Changing a nanobody against a Rotaria Lsm14-like protein

The target is the Lsm14-like N-terminal domain-containing protein from Rotaria, possibly just one domain of it.

Target sequence: MSFENFVNWTVSIDCGSTIGNYQGQIKSVDGINQRLTLKNAFHNGILIDQDGSNNVTIKAKDIIDLNLLSQPGSLFQLPKTIHKKIIS

Starting nanobody, numbered sequentially rather than by an antibody scheme: QVQLQESGGGLVQAGGSLRLSCAASGTDFSFLAMGWYRQAPGKEREFVAAINFRGRTLYADSVKGRFTISRDNAKNTVYLQMNSLKPEDTAVYYCAVGLSLTRNSGAYGYWGQGTQVTVSS

Structure prediction before any mutation:
């Protein structure tokens, strides 16, 4: 059974220092298999490209923190492209 | 479908305690955030407390030190321990599930039907 109400919500997911951060839109939330799939996803600020797919599936056990950035139809929208952060 | 079932509401005298429970069915939500809201007659729904899957918490100022939110992921359940209850705590209490720890009610995608808490003087 999935959490369909969260589909298309934009999130930032912290998975710790080794795995890093994901950002994207919820494609599915699978409570039974404890997995979350993002579409239009970025890993550490870089668009994921797996054979033309921008999707990633994240195991719940790897998630340290999850933050909502925007909802569908919200006044707050994320840029469609996230550039690599430049730290001086 | 995900369903949320509150229980533990009732009538209690001021200074008393109640423990609310919210059980989710239909799936496991152990990696999601859960919150409690309340609504008194003629008032807007207000935030009470929230907890994320790592155990971090937020509380409304009006309940800090009196209420404690906790969760038991093995039972897919969140609790609200309410101590030192006041007549102002009288309301219908709603459980909610969201993606992140927040006071923003719009960030919760699933809501329970509510349980009545009545605190008499």
């Amino acid at each position: 059974m999935s959490f369909e109400n969260f589909v298309n919500w934009t999130v930032s997911i912290d998975c710790g220092s080794t795995i890093g951060n994901y950002q994207g839109q919820i494609k599915s939330v699978d409570g039974i298999n404890q997995r979350l799939t993002l579409k239009n996803a970025f890993h550490n600020g870089i668009l994921i490209d797996q054979d033309g797919s921008n999707n990633v599936t994240i195991k719940a056990k790897d998630i340290i923190d999850l933050n909502l950035l925007s909802q569908p139809g919200s006044l707050f929208q994320l840029p469609k492209t996230i550039h690599k952060k430049i730290i001086s | 479908q995900v369903q949320l079932q509150e229980s533990g509401g009732g009538l209690v005298q001021a200074g008393g305690s109640l423990r609310l429970s919210c059980a989710a069915s239909g799936t496991d939500f152990s990696f999601l955030a859960m919150g409690w809201y309340r609504q008194a007659p003629g008032k807007e729904r207000e935030f009470v407390a929230a907890i994320n899957f790592r155990g971090r918490t937020l509380y409304a100022d009006s309940v800090k030190g009196r209420f404690t939110i906790s969760r038991d992921n093995a039972k897919n359940t969140v609790y609200l321990q309410m101590n030192s209850l006041k007549p102002e705590d009288t309301a219908v209490y709603y459980c909610a599930v969201g993606l992140s720890l927040t006071r923003n009610s719009g960030a919760y995608g699933y809501w329970g039907q509510g349980t009545q808490v009545t605190v008499s003087s």

All structures and binding effects described here are predictions, not measurements.

1. The first mutant changes the starting design, our initial baseline, by swapping Gly98 to Pro in CDR3. The glycine only grazes the target's Phe6. The swap is expected to hurt badly, and the model cannot place the binder with confidence. Proline restricts the backbone and removes its amide hydrogen, so it may distort the base of this loop.

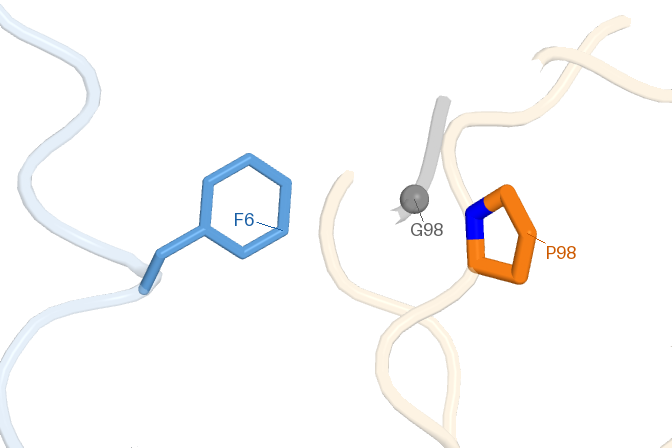
Gly98 to Pro, overlaid on the earlier pose near target Phe6, with the old side chain gray, the new one orange and target residues blue. These views use one predicted model apiece and draw its polar contacts as dashes; the description keeps to bonds found in a majority of the models.

2. Next comes Tyr110 to Phe in CDR3. The tyrosine lies against the target's Phe3, Asn5 and Phe6 and hydrogen-bonds to the backbone of Glu4 and Asn5. By the model, this mutant is less likely to bind, and no reliable pose emerges. Phenylalanine lacks only the hydroxyl, which suggests that this group helps anchor the ring to the target's N-terminal helix.

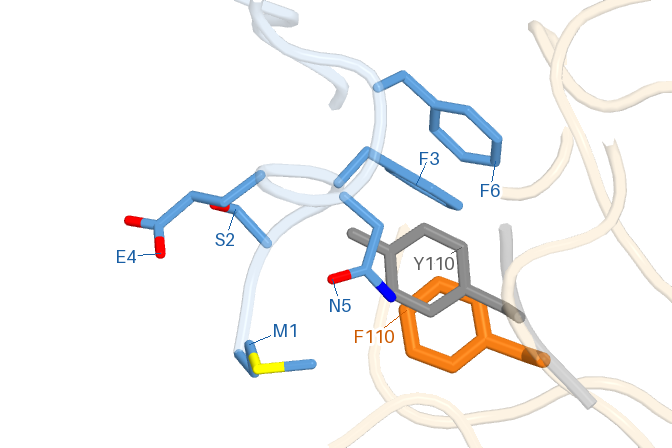
Tyr110 to Phe beside target residues Met1 through Phe6.

3. In CDR2, Arg54 hydrogen-bonds to the backbone of the target's Ile63 and touches Ile64. Swapping Arg54 to Phe leaves the binder much less likely to bind, by the model. Its placement becomes uncertain. A rigid, nonpolar ring cannot donate that hydrogen bond and probably suits the surface near the target's acidic Asp65 poorly.

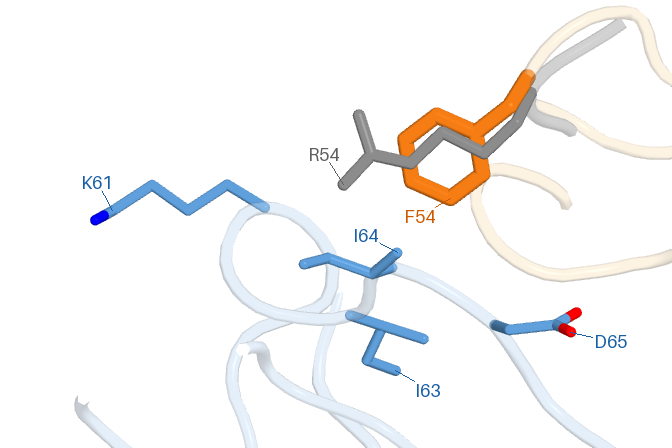
Arg54 to Phe, overlaid on the earlier pose near target Lys61, Ile63, Ile64 and Asp65.

4. Gly109 to Pro alters a CDR3 residue whose backbone hydrogen-bonds to the target's Asn5. Little change in binding is expected. The proline gives up that bond and rests against the target's Trp9, and the binder shifts. Its Val2 and Thr27 leave the target's Phe3 and its Asp28 loses a bond to Gln34, while its Val2 reaches Asn5 and its Phe31 reaches Arg35 and Leu36. Gains and losses seem to cancel, and the baseline stays.

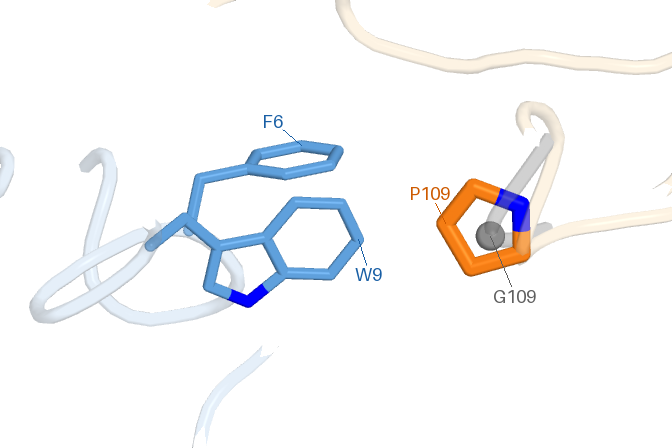
Gly109 to Pro near target Phe6 and Trp9, with the old binder overlaid on the new pose.

5. This mutant combines Asp28 to Asn in CDR1 with Phe53 to Leu in CDR2. The aspartate hydrogen-bonds to the target's Gln34, and the phenylalanine covers its Ile63, Ile64 and Asp65. The pair is expected to help, and both swaps enter the baseline. Asn28 now simply rests against Gln34, Leu53 stays on the two isoleucines, and the binder's Phe29 eases away from the target's Phe3. Removing a charge or trimming a bulky ring could be useful, but neither swap can be credited alone.

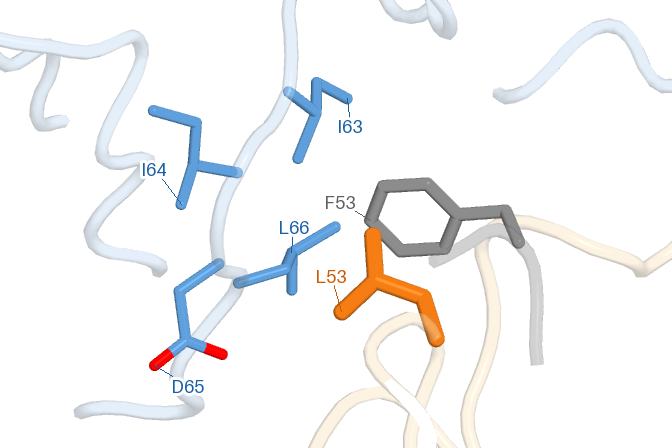
Phe53 to Leu beside target Ile63, Ile64, Asp65 and Leu66.

6. Ser105 to Asn changes a CDR3 residue with no lasting target contact. The mutant is about as likely to bind as the baseline, by the model, and is not kept. Asparagine finds no steady partner either, so one small polar residue probably serves as well as the other.

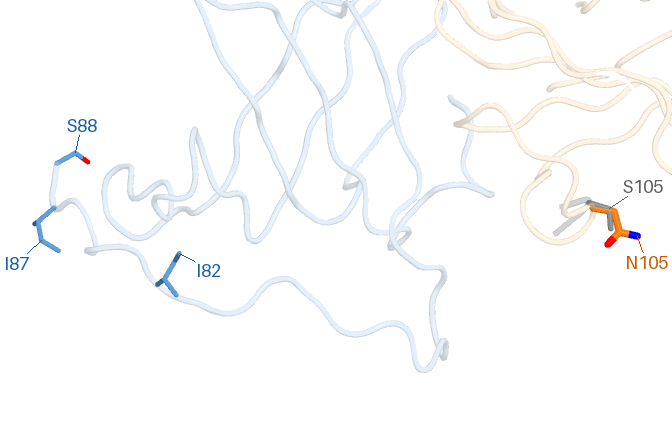
Ser105 to Asn with target Ile82, Ile87 and Ser88.

7. The neighboring swap is Gly106 to Lys, where the binder's backbone hydrogen-bonds to the target's Gln71. It is expected to make no real difference, so the glycine stays. The bond survives and lysine adds no contact. An interaction made by the main chain can often tolerate a very different side chain.

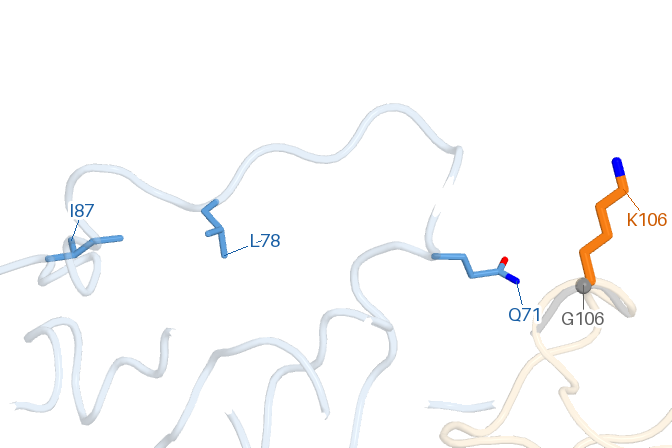
Gly106 to Lys with target Gln71, Leu78 and Ile87.

8. Leu32 to Ala shortens a CDR1 side chain that sits against the target's Phe3. This is expected to hurt. Alanine scarcely reaches the ring, and the pose moves. The binder's Arg54, Arg56 and Ser100 gain contacts with the target's Lys61, Asp65 and Leu66, respectively, but its Asn28 leaves Gln34 and its Leu99 leaves Trp9. Leucine's nonpolar bulk probably helps seat the binder on Phe3.

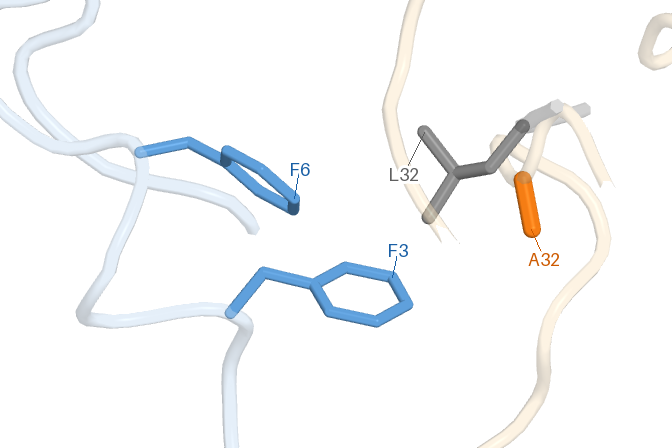
Leu32 to Ala beside target Phe3 and Phe6.

9. Phe31 to Tyr adds a hydroxyl to a CDR1 ring that touches the target's Val29, Gln34 and Ala60. The model finds this mutant less likely to bind. Yet tyrosine keeps those neighbors, adds Gly31 and hydrogen-bonds to the target backbone at Asp30 and Gly31, while the binder's Phe29 returns to Phe3. The contacts do not explain the loss. Perhaps fitting the hydroxyl and stripping away its water cost more than the new bonds repay.

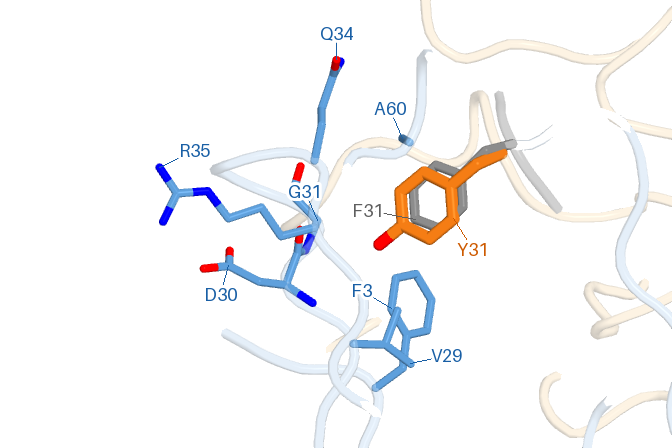
Tyr replacing Phe31 among target Val29, Asp30, Gly31, Gln34 and Ala60.

10. In CDR3, Ala107 just brushes the target's Trp9 and Leu68. The swap Ala107 to Glu is expected to help greatly, and it joins the baseline. Glutamate lies against Leu68, while the binder's Phe31 loses touch with the target's Gln34. The longer side chain may cover the leucine with its methylene groups and leave its charge in water. No salt bridge appears, however, and the contacts hardly account for so large a gain.

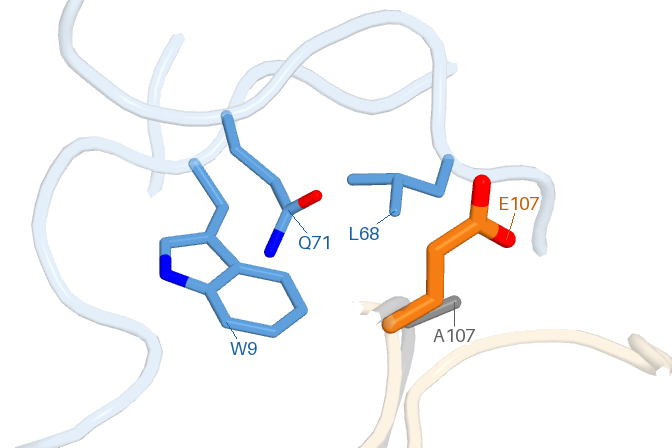
Ala107 to Glu beside target Trp9, Leu68 and Gln71.

11. Leu99 to Phe enlarges a CDR3 residue nestled among the target's Phe6, Trp9, Ile26 and Leu66. The mutant is less likely to bind, by the model. The ring keeps those partners and also reaches Val11, and the binder's Phe31 picks up the target's Gln34 and Leu36. Touching more need not mean fitting better: this hydrophobic pocket may match branched leucine more closely than a broad, flat ring.

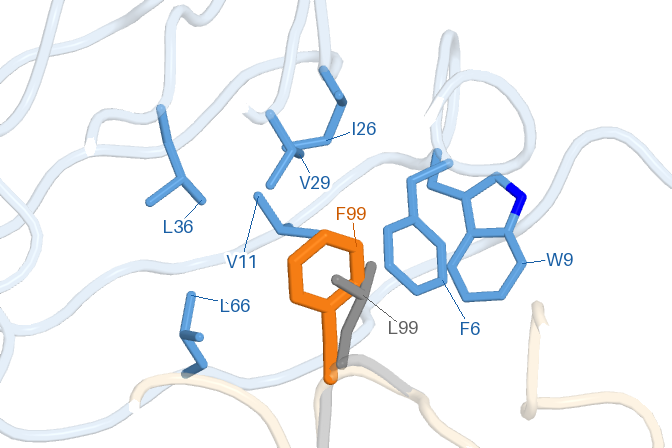
Leu99 to Phe among target Phe6, Trp9, Val11, Ile26 and Leu66.

12. Met34 to Val changes a residue at the end of the binder's CDR1 that makes no steady target contact. The swap is expected to help and is carried forward. Valine has no target partner either, so contacts offer no explanation. This position usually points into a nanobody's core, where a strand-favoring valine might steady the base of the loop.

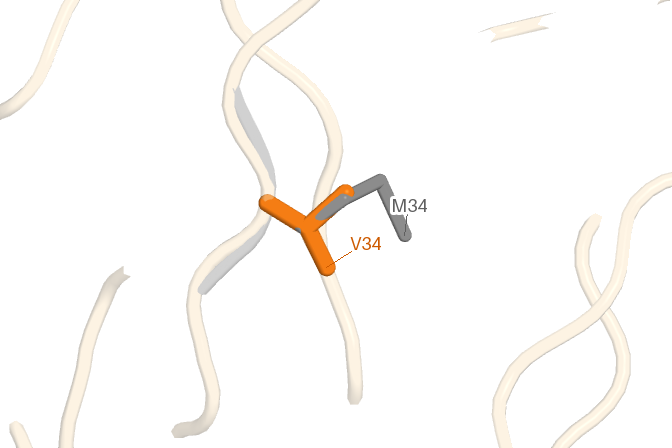
Met34 to Val, with no target residue near enough to draw.

13. Asn28 to Ser and Phe31 to Met come together in CDR1. Asn28 shares a main-chain hydrogen bond with the target's Gly31 and touches Gln34, while Phe31 contacts Val29, Gly31 and Ala60. The pair is expected to leave binding much the same, and the baseline holds. Serine makes only glancing contacts, whereas methionine spreads over the target's Val29, Gln34, Arg35, Leu36 and Ala60. The binder's Ser30 and Leu32 also gain contacts, and its Arg54 leaves the target's Asp65. A flexible nonpolar chain seems able to stand in for the ring, at least alongside Ser28.

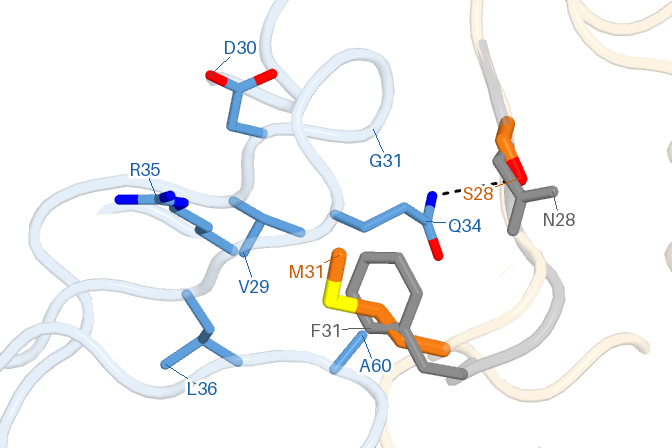
Phe31 to Met and Asn28 to Ser near target Val29, Gly31, Gln34, Arg35, Leu36 and Ala60.

14. Here Phe29 to Asn is paired with Leu99 to Phe. Phe29 only skims the target's Phe3, while Leu99 fills the pocket formed by Phe6, Trp9, Ile26 and Leu66. This mutant is far less likely to bind, by the model. Asn29 also skims Phe3, Phe99 again adds Val11, and the binder's Val97 loses the target's Phe6. Phe99 was already unfavorable alone on an earlier baseline. The steeper drop hints at a further cost from Asn29, though that swap is not isolated.

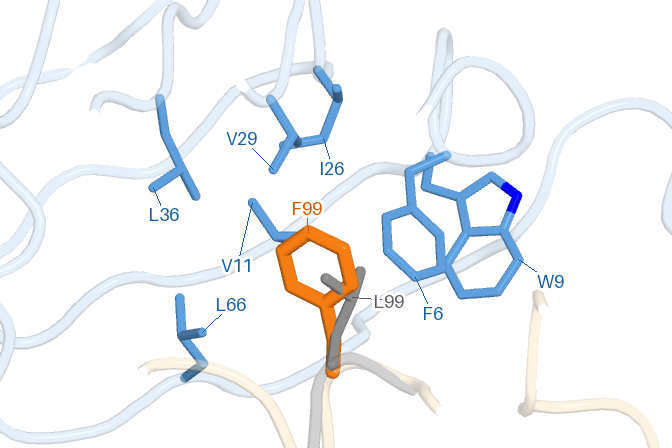
Leu99 to Phe among target Phe6, Trp9, Val11, Ile26 and Leu66, with the old binder overlaid on the new pose.

15. Arg54 to Asp reverses the charge of a CDR2 residue now lying along the target's Ile64 and Asp65. The swap is expected to hurt severely. Aspartate hardly reaches Ile64, and the binder's Val97 loses the target's Phe6, although its Arg56 forms a salt bridge with Asp65. Together with the phenylalanine result, this suggests that position 54 needs arginine's reach, hydrogen-bond donors or positive charge. Aspartate has none of these and may repel Asp65.

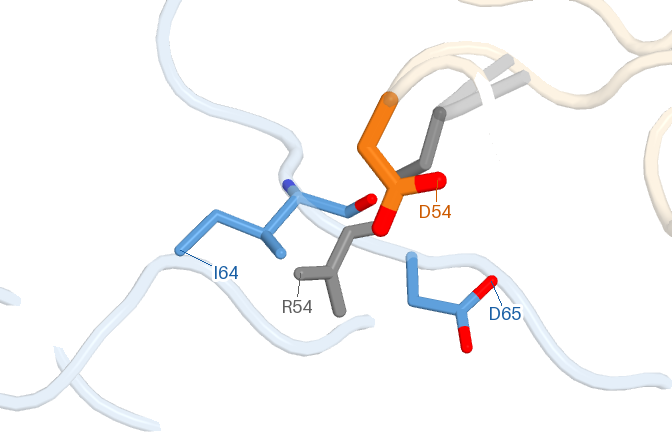
Arg54 to Asp beside target Ile64 and Asp65.

16. Phe29 to Leu keeps a nonpolar side chain at a CDR1 position in only faint contact with the target's Phe3. By the model, binding becomes much less likely. Leucine makes no steady target contact, and the binder's Val97 again loses the target's Phe6. So faint a lost contact at position 29 hardly explains the drop. The ring may instead support CDR1 from within, which would also fit the result with asparagine.

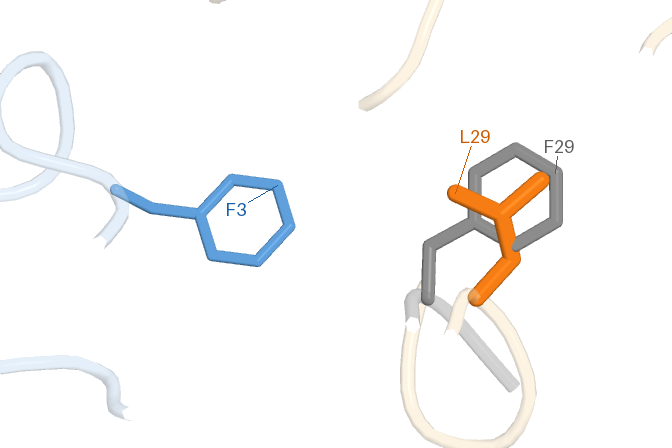
Phe29 to Leu near target Phe3.

17. Leu99 to Ser and Tyr110 to Trp both alter CDR3. The leucine occupies the pocket of target Phe6, Trp9, Ile26 and Leu66, and the tyrosine holds the stretch from Phe3 to Phe6 through packing and hydrogen bonds. Together the swaps are expected to hurt a great deal, and the model settles on no dependable pose. Serine probably leaves the pocket underfilled, while tryptophan is bulkier than tyrosine and lacks its hydroxyl. Their separate effects cannot be told apart.

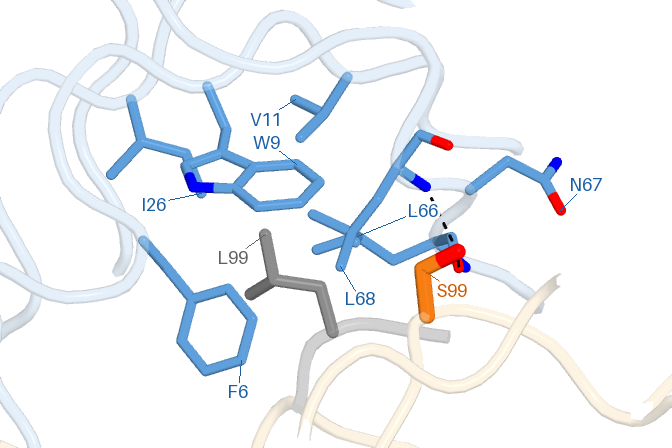
Leu99 to Ser near target Phe6, Trp9, Val11, Ile26 and Leu66.

18. Asn28 to Ser now appears alone, at the CDR1 position that bonds to the backbone of the target's Gly31 and touches Gln34. The expected effect is negligible, and Asn28 stays. Serine preserves both interactions, and the binder's Arg54 forms a salt bridge with the target's Asp65. A main-chain bond can presumably be made equally well by either residue. This also suggests that Met31 was roughly neutral in mutant 13.

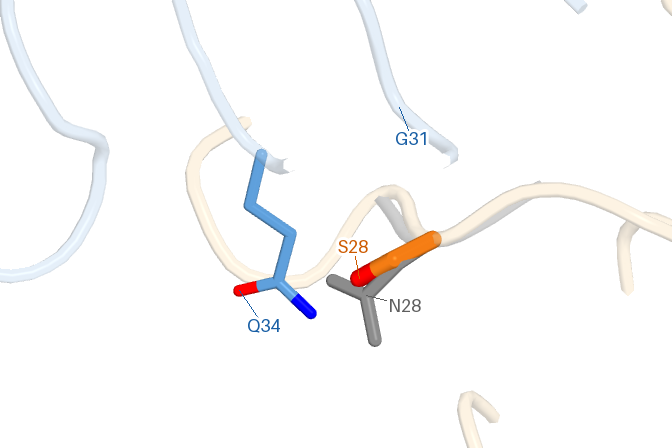
Asn28 to Ser beside target Gly31 and Gln34.

The best design overall is mutant 12, which carries Asp28 to Asn, Met34 to Val, Phe53 to Leu and Ala107 to Glu. By the model, it is far more likely to bind than the starting design, and its interface is predicted with confidence.

Final sequence: QVQLQESGGGLVQAGGSLRLSCAASGTNFSFLAVGWYRQAPGKEREFVAAINLRGRTLYADSVKGRFTISRDNAKNTVYLQMNSLKPEDTAVYYCAVGLSLTRNSGEYGYWGQGTQVTVSS

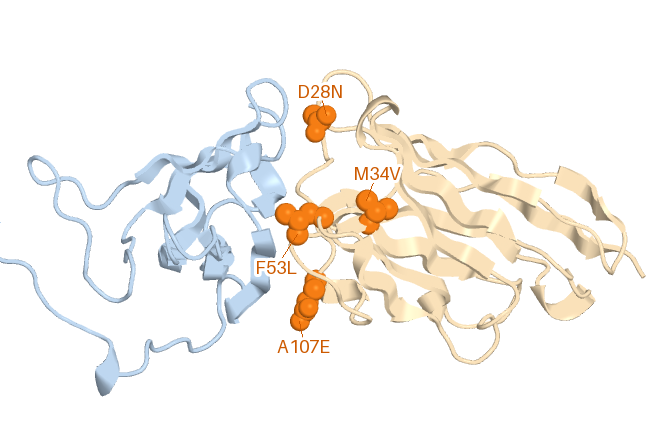
The final complex, with the target pale blue, the binder pale orange and side chains that differ from the start as orange spheres.

The predictions favor a binder that grips the target's N-terminal helix and the hydrophobic pocket beside it. Binder position 110 suits tyrosine, whose ring meets the target's Phe3 and Phe6 and whose hydroxyl appears to bond to the helix backbone. Position 99 suits leucine, filling the pocket of target Phe6, Trp9, Ile26 and Leu66. Position 32 needs leucine-like bulk against the target's Phe3, and position 31 prefers nonpolar phenylalanine or methionine against Val29 and Ala60.

Around that center, the model favors Arg54 beside the target's Ile64 and Asp65, and Glu107 against its Leu68. Leu53 and Asn28 are supported as a pair, with serine also acceptable at 28. The binder's Phe29 and Val34 seem to matter indirectly, perhaps by shaping CDR1, while positions 105, 106 and 109 tolerate the swaps tried.

The predictions argue against proline at binder position 98, phenylalanine at 99 or 110, alanine at 32, tyrosine at 31, leucine at 29, and phenylalanine or aspartate at 54. Extra contacts alone are a poor reason to keep a swap.